# Antibody side-chain replacements at a LigA domain interface

A glycine in a short loop between helices offers its backbone to the antibody at this site on the target, an extradiol ring-cleavage dioxygenase LigAB LigA subunit domain-containing protein from Bacillales. The binder is an Fv with heavy (HC) and light (LC) chains, each numbered sequentially rather than by an antibody convention. All structures and binding effects are model predictions, and experiments might show otherwise.

Target: MNGYRINKFLFHLSQREEHQLLFLQGDANLFDDYDLEPEEREAILQCSVTRLHQEGVHPLLLMHLSLIHRMDIRELYRQGI

Starting design: VH: EVQLVESGGGLIQPGGSLRLSCVVSGFYIIVVDMSWIRQAPGKGLEWVSVIERHGTTYYADSVKGRFTISRDSSQNTLYLQMNSLRAEDTAVYYCARLTFGPPAWGQGTLVTVSS VL: DIQMTQSPSPLSASVGDRVTITCQASQDISNYLNWYQQKPGKAPKLLIHDATSLQAGVPSRFSGSGSGTDFTFTISSLQPEDIATYYCQQNYDTRATFGGGTKVEIK

The predicted pose of the binder on its target:
Amino acid sequence: MNGYRINKFLFHLSQREEHQLLFLQGDANLFDDYDLEPEEREAILQCSVTRLHQEGVHPLLLMHLSLIHRMDIRELYRQGI
Amino acid sequence: EVQLVESGGGLIQPGGSLRLSCVVSGFYIIVVDMSWIRQAPGKGLEWVSVIERHGTTYYADSVKGRFTISRDSSQNTLYLQMNSLRAEDTAVYYCARLTFGPPAWGQGTLVTVSS
Amino acid sequence: DIQMTQSPSPLSASVGDRVTITCQASQDISNYLNWYQQKPGKAPKLLIHDATSLQAGVPSRFSGSGSGTDFTFTISSLQPEDIATYYCQQNYDTRATFGGGTKVEIK
Repeated sequence: MNGYRINKFLFHLSQREEHQLLFLQGDANLFDDYDLEPEEREAILQCSVTRLHQEGVHPLLLMHLSLIHRMDIRELYRQGI
Repeated sequence: EVQLVESGGGLIQPGGSLRLSCVVSGFYIIVVDMSWIRQAPGKGLEWVSVIERHGTTYYADSVKGRFTISRDSSQNTLYLQMNSLRAEDTAVYYCARLTFGPPAWGQGTLVTVSS
Repeated sequence: DIQMTQSPSPLSASVGDRVTITCQASQDISNYLNWYQQKPGKAPKLLIHDATSLQAGVPSRFSGSGSGTDFTFTISSLQPEDIATYYCQQNYDTRATFGGGTKVEIK
């Protein structure tokens, strides 16, 4: 795993409600402009916080990922519709 | 594009077992709730089971204890293990994403339980 | 489980008629109700979500109303291509229960 590429993805995810919606929908294009390996994508999708932390992912980005992963998609959909 | 493809249906005797598969493309199934819905010939749609994105499973009373829903994130595939099959389980089985937002349905796979 | 009671069970109407289908939930489900159309041999197609919101590409003759426990689906002017079975489905929880269906036929 490469912590730099994962940190970049998670930073953009934390900043952009549109990307958060794609994440919660599981959209296949979620990672399109990011050069992430399959195991990196899997760790993000499963919110594997301990594994990501061991690979150098920033603790604040892991906190944001965990919060996004627990969000109710209905709340986002209503806010952005 | 979103595609759900069910397989594993067929003819089986009462008391038998089948495992249905649903191969998904266009989205990652481990971050959404995934459902099995069935429809007996000439009858309405019946919810069977759901696996929620966080892993919790629920079953209709009619299948509880006999059916098991599961998923494999690496293959992006949903499963329904059906044991102790009965004639009333005869139906087309659909896999579906029915959570809030755009729904997605497969084309279904036929399960026939007959002597 | 949330029970969904749908009526009428079959329905015959003429081209151009206004068609009304009702659905009652066994508990308050707010506006978390979907309406589906199903043609023989096909998977169900979503027409209306959140009780009243029309899906993109669905003709404006289809509409929905209601909230809480009582919901109504309307086809303002029945067309030949609207021959299908229609289902309500609660989206209040993940146990996505359906109404019994209404088969719409042309007289």

The glycine is target G26. In the starting design its backbone hydrogen-bonds to that of HC Y28, while neighbouring CDR-H1 side chains cover target L45. CDR-H2 reaches target H69 and M71, and CDR-H3 and the LC face the target helix that carries I73 to R78.

## Trial 1. HC R53F and LC N31E/N91D

With HC R53F and LC N31E/N91D, the design ranks far worse than the start. Originally, HC R53 hydrogen-bonds to the backbone of target H69 and M71, LC N31 grazes target R78, and the LC N91 backbone bonds to target R74. The variant cannot be placed reliably, so its contacts are unknown. Phenylalanine cannot donate the arginine's hydrogen bonds, which may contribute, but no replacement is isolated.

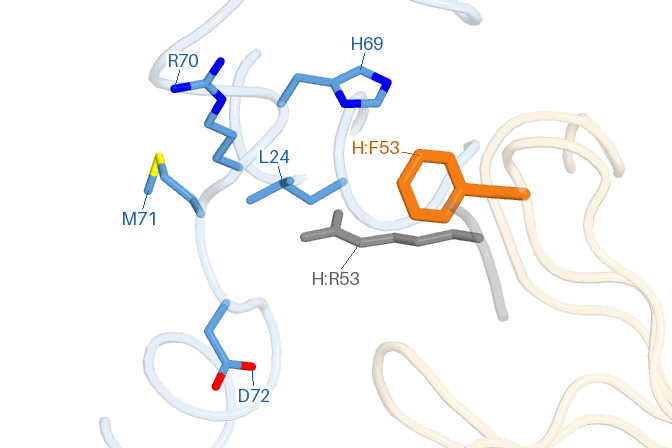
HC R53F, with the old side chain in gray and the new in orange, beside target H69, R70 and M71 in blue. In every panel, a dashed line is a polar contact in that particular model; only those that persist from model to model count as bonds in the text.

## Trial 2. HC F100G

HC F100G ranks better and becomes the best design so far. The CDR-H3 phenylalanine lies against target I73 and R74, whereas glycine only brushes target Q25 and I73. Lost contact does not explain the gain; possibly the loop settles more easily without the ring.

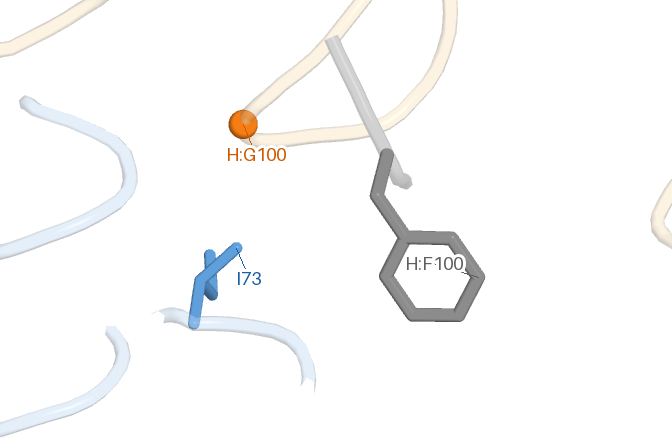
HC F100G near target I73, with the old binder laid onto the new pose.

## Trial 3. HC V31I/P102R and LC Y92L

The combination of HC V31I/P102R and LC Y92L ranks better, and all three are carried forward. HC V31 meets target L45, and the longer isoleucine also reaches target F23 and H69, plausibly filling a largely nonpolar patch more fully. HC R102 rests against target Y77, where proline has no lasting contact. Either residue at LC 92 only skims target R74. The credit belongs to the set.

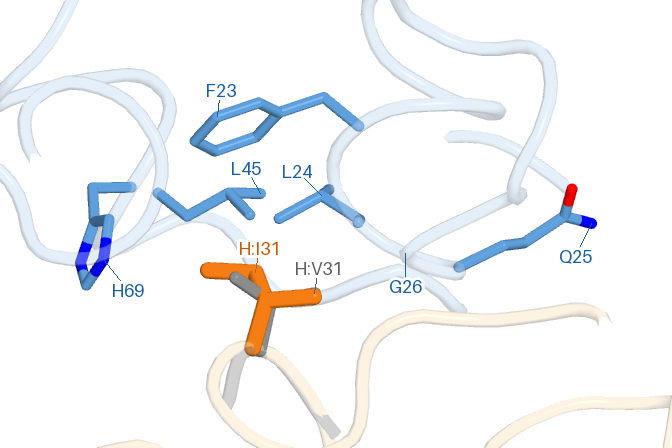
HC V31I among target F23, L24, L45 and H69.

## Trial 4. HC F27K/Y28N and LC L92E

HC F27K/Y28N with LC L92E ranks far worse than the best design so far. Beforehand, HC F27 covers target G26, HC Y28 spreads over target G26, D27, F31 and L45, and LC L92 is peripheral. No dependable pose emerges for the variant. Exchanging both CDR-H1 rings for polar side chains is a likely cause.

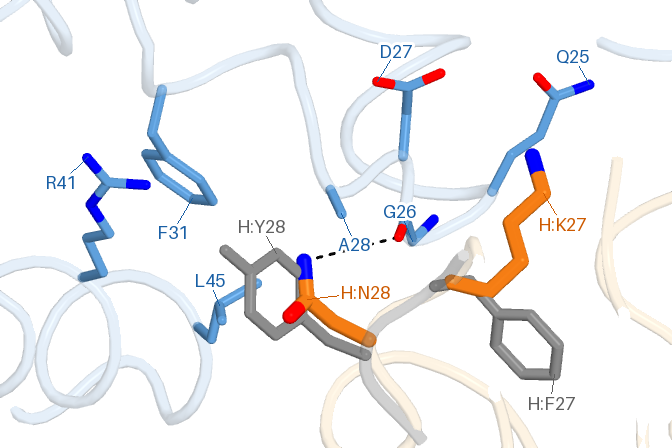
HC F27K/Y28N with target G26, D27, F31 and L45.

## Trial 5. HC F27K/Y28L/T99F

The design carrying HC F27K/Y28L/T99F also ranks far worse. It gives up the same rings, along with the CDR-H3 threonine that touches target I73, and its placement is again uncertain. Keeping HC 28 hydrophobic is not sufficient in this combination, although the other replacements prevent a verdict on leucine itself.

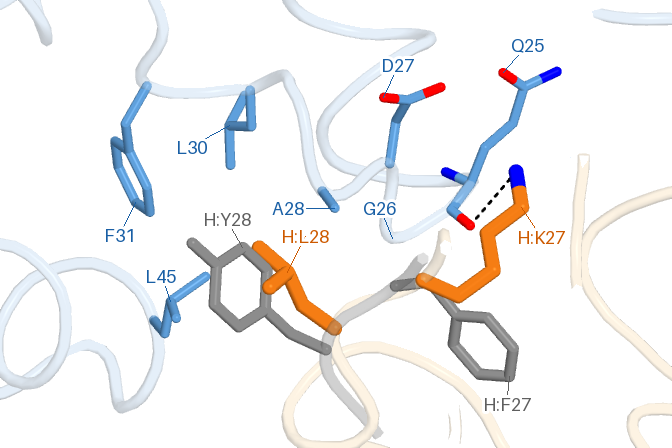
HC F27K/Y28L with target G26, A28, F31 and L45.

## Trial 6. HC V32I/R53S and LC N91S

Together, HC V32I/R53S and LC N91S rank worse. HC 32 still contacts target Q25, and LC 91 keeps its backbone hydrogen bond to target R74. Serine at HC 53, however, loses the arginine's bonds to the backbone of target H69 and M71, probably because it is too short. Elsewhere, HC I31 leaves target H69, and HC Y28 trades packing against target G26 and D27 for a hydrogen bond to target R41.

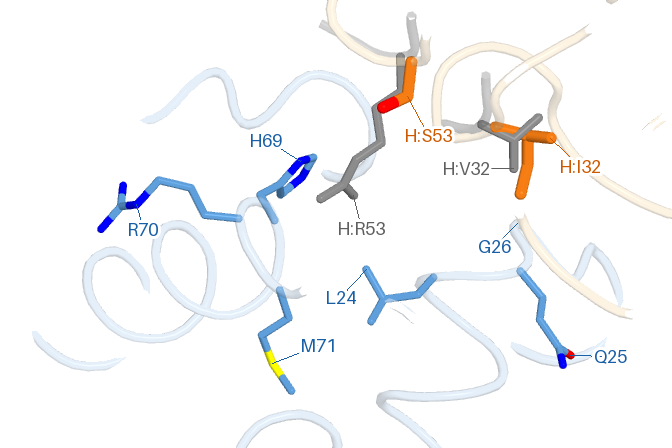
HC V32I/R53S near target Q25, H69 and M71.

## Trial 7. HC F27Q

On its own, HC F27Q ranks far worse. Glutamine preserves the contact with target G26 and adds a hydrogen bond to the backbone of target Q25, so the contacts do not account for the drop. An aromatic residue here often supports the fold of CDR-H1, and that support may be what is lost.

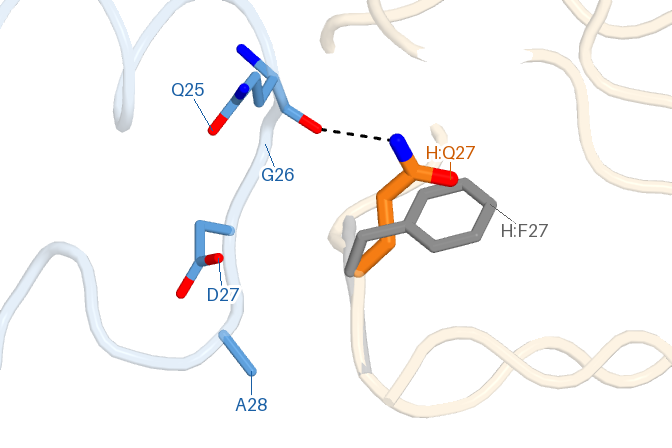
HC F27Q beside target Q25, G26, D27 and A28.

## Trial 8. HC F27Q/I31M/H54Q

HC F27Q/I31M/H54Q ranks worse. HC Q27 again bonds to the target Q25 backbone. Methionine at HC 31 retains target F23 and L45 but exchanges target H69 for G26, and glutamine at HC 54 largely loses the histidine's contact with target H69. The drop is milder than with HC F27Q alone, so the added replacements cannot be assumed harmful.

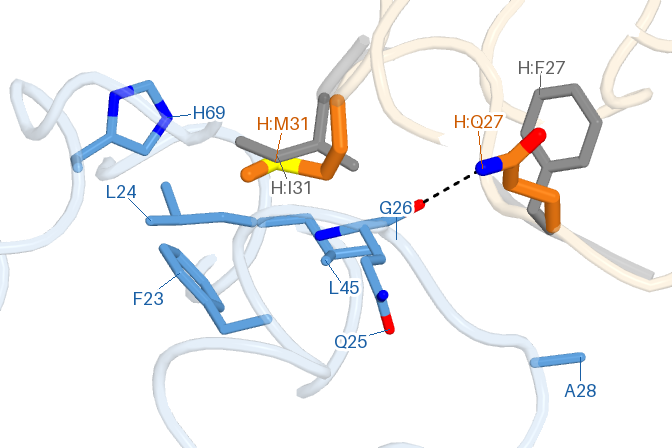
HC F27Q/I31M with target F23, Q25, G26, L45 and H69.

## Trial 9. HC F27S/T99N and LC Y32F

Introducing HC F27S/T99N and LC Y32F gives a design that ranks worse. HC S27 hydrogen-bonds to the backbone of target Q25 and G26 in place of the ring's packing, and HC R97 gains a bond to that Q25 backbone. Meanwhile, HC N99 loses target I73. LC F32 stays against target R74 but, lacking a hydroxyl, loses the bond to target R78 along with the packing there. Any of these losses could outweigh the new bonds.

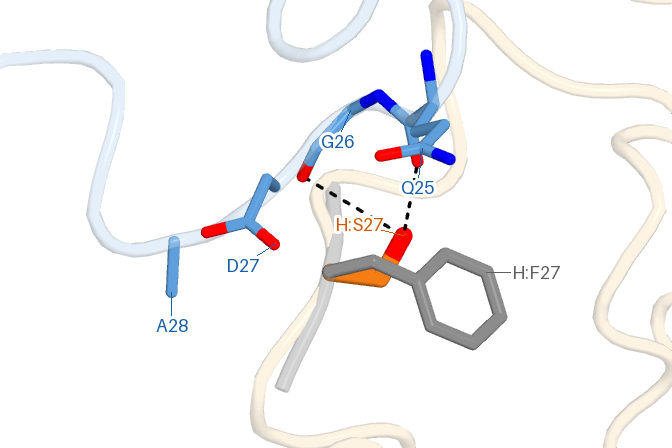
HC F27S beside target Q25, G26, D27 and A28.

## Trial 10. HC R53Y

The single replacement HC R53Y ranks worse. Tyrosine merely grazes target H69, and the bonds to the backbone of target H69 and M71 disappear. CDR-H1 contacts shift as in trial 6, and HC R97 gains a bond to the target Q25 backbone. A rigid phenol appears to be a poor substitute for a flexible side chain that can donate hydrogen bonds to neighbouring carbonyls.

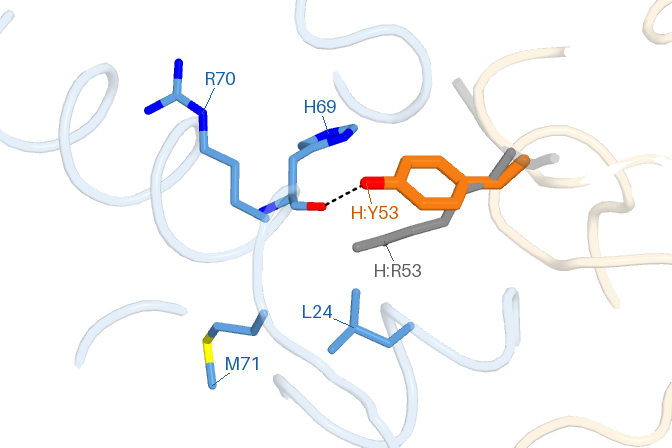
HC R53Y near target L24, H69, R70 and M71.

## Trial 11. HC G101I and LC S30Q/D50S

With HC G101I and LC S30Q/D50S, the design ranks better and becomes the best design so far. HC G101 hardly reaches target Y77, but isoleucine fits against both target L21 and Y77 and hydrogen-bonds through its backbone to target Q25. LC Q30 and S50 make faint new contacts with target R78 and Y77, respectively.

Hydrogen bonds also appear between HC Y28 and target R41, HC R97 and the target Q25 backbone, and LC Y32 and target E75. HC Y28 stops packing against target G26 and D27, and HC I30 leaves target Q46. Nonpolar burial by the new isoleucine is a plausible explanation, though it is not tested alone.

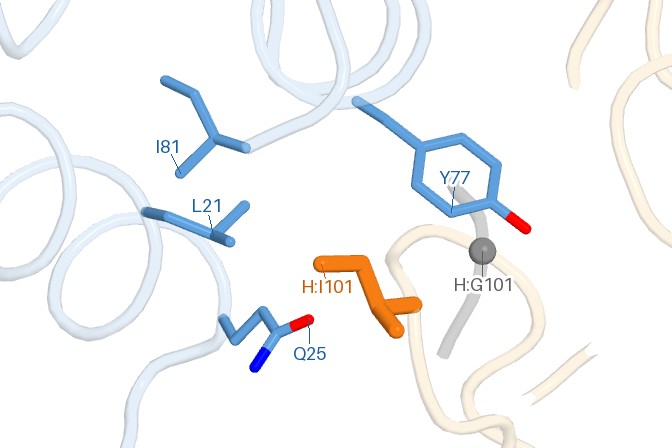
HC G101I among target L21, Q25, Y77 and I81, with the old binder laid onto the new pose.

## Trial 12. LC S50T

LC S50T ranks about the same, and serine is retained. Threonine keeps the glancing contact with target Y77 and adds an equally slight one with target R78. An extra methyl group seems to matter little at this CDR-L2 edge of the interface.

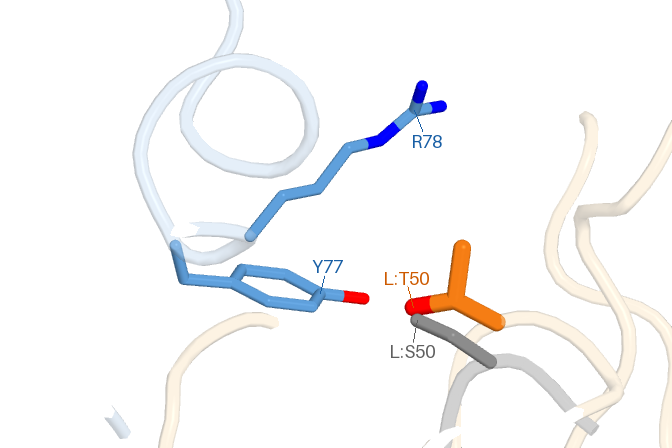
LC S50T beside target Y77 and R78.

## Trial 13. HC Y28N

Made alone, HC Y28N ranks far worse. Asparagine keeps the backbone pairing with target G26, adds a side-chain bond to that backbone and still touches target L45. Gone are the tyrosine's packing against target A28 and F31 and its bond to target R41. Farther away, LC H49 leaves target Y77 and LC Q30 bonds to target R78. The ring's breadth and reach probably matter more than the added polar contacts.

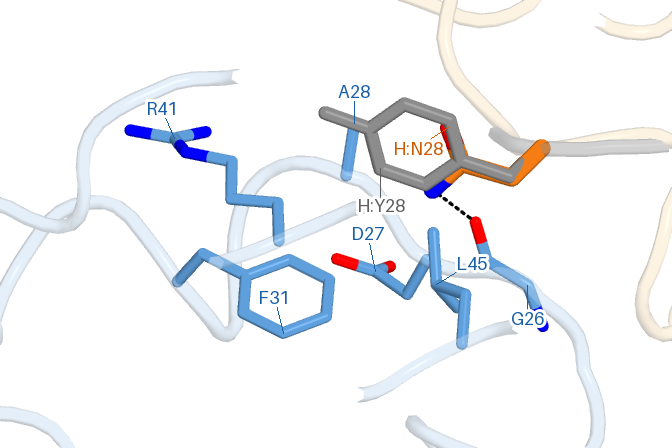
HC Y28N with target G26, A28, F31, R41 and L45.

## Trial 14. HC I31F

The HC I31F variant ranks far worse. Phenylalanine keeps the isoleucine's contacts with target F23 and L45 and adds target L24 and H69, so lost contact is not the explanation. The ring may be too bulky for a space that accommodates aliphatic side chains.

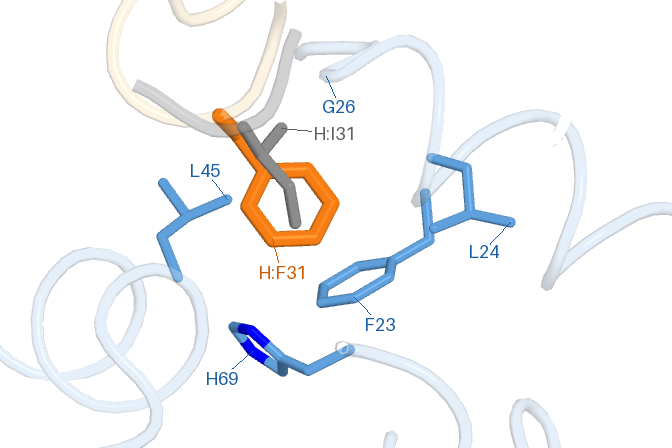
HC I31F among target F23, L24, L45 and H69.

## Trial 15. HC R53Q/G100L/R102Y

As a set, HC R53Q/G100L/R102Y ranks worse. Glutamine still bonds to the target H69 backbone but loses the arginine's bonds to the H69 side chain and the target M71 backbone. HC L100 and Y102 turn marginal contacts into packing against target Y77 and Q25, respectively. That packing may fail to offset the lost bonds, or bulk at HC 100 may itself be costly, as trial 2 suggests.

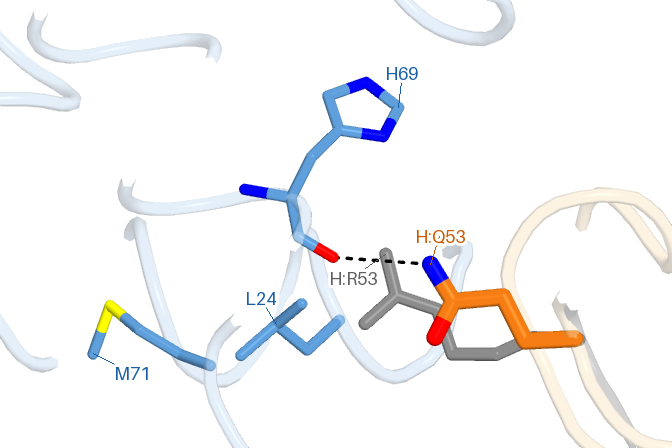
HC R53Q near target L24, H69 and M71.

## Trial 16. HC R53Y

Repeated on the design from trial 11, HC R53Y ranks far worse. Tyrosine again makes only passing contact with target H69, and a new bond between LC Q30 and target R78 does not compensate. Here the arginine bonds to the side chain of target H69 as well as the H69 and M71 backbone, which may explain the larger penalty than in trial 10.

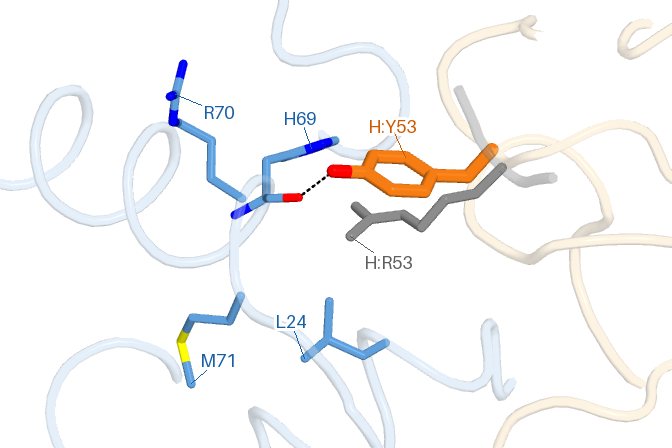
HC R53Y beside target L24, H69, R70 and M71.

## Trial 17. HC I30M/R97Q and LC N31D

HC I30M/R97Q with LC N31D ranks far worse. Methionine moves the HC 30 contact from target L45 to Q46, and HC Q97 loses the arginine's bond to the target Q25 backbone. LC D31 turns a hydrogen bond with target R78 into a salt bridge, while the LC L92 backbone loses its bond to target R74. The charge pair apparently cannot offset these losses, whose individual costs are unresolved.

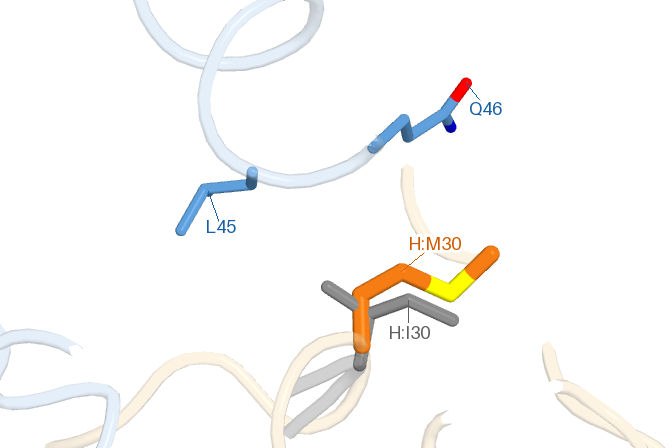
HC I30M beside target L45 and Q46.

## The final design and what the target favors

The best design overall comes from trial 11 and carries HC V31I/F100G/G101I/P102R and LC S30Q/D50S/Y92L. It ranks far better than the start, and its interface is predicted with confidence.

Final design: VH: EVQLVESGGGLIQPGGSLRLSCVVSGFYIIIVDMSWIRQAPGKGLEWVSVIERHGTTYYADSVKGRFTISRDSSQNTLYLQMNSLRAEDTAVYYCARLTGIRPAWGQGTLVTVSS VL: DIQMTQSPSPLSASVGDRVTITCQASQDIQNYLNWYQQKPGKAPKLLIHSATSLQAGVPSRFSGSGSGTDFTFTISSLQPEDIATYYCQQNLDTRATFGGGTKVEIK

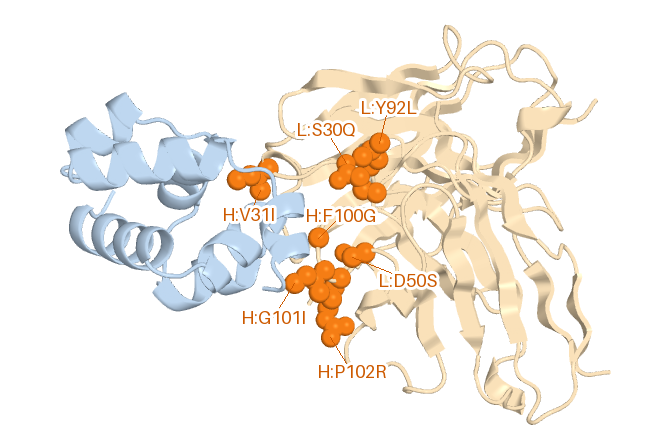
The whole final complex, with the target in pale blue, the binder in pale orange and side chains that differ from the start as orange spheres.

The predictions favor a CDR-H1 that pairs its backbone with target G26 and A28, with phenylalanine at HC 27 and tyrosine at HC 28 to reach target F31, R41 and L45. They also favor a medium-sized aliphatic residue at HC 31 against target F23 and L45, arginine at HC 53 for the backbone of target H69 and M71, and glycine at HC 100. Single replacements support each of these side-chain choices.

Evidence from combined replacements is less direct. It points to isoleucine at HC 101 against target L21 and Y77, isoleucine at HC 30 against target L45, arginine at HC 97 for the target Q25 backbone, and tyrosine at LC 32 for target E75 and R78. LC 50 accepts serine or threonine.

The predictions disfavor polar substitutes for the CDR-H1 rings, phenylalanine at HC 31 or HC 100, and shorter or aromatic side chains at HC 53. An added hydrogen bond or a wider contact is not enough to improve predicted binding when it comes with one of these changes.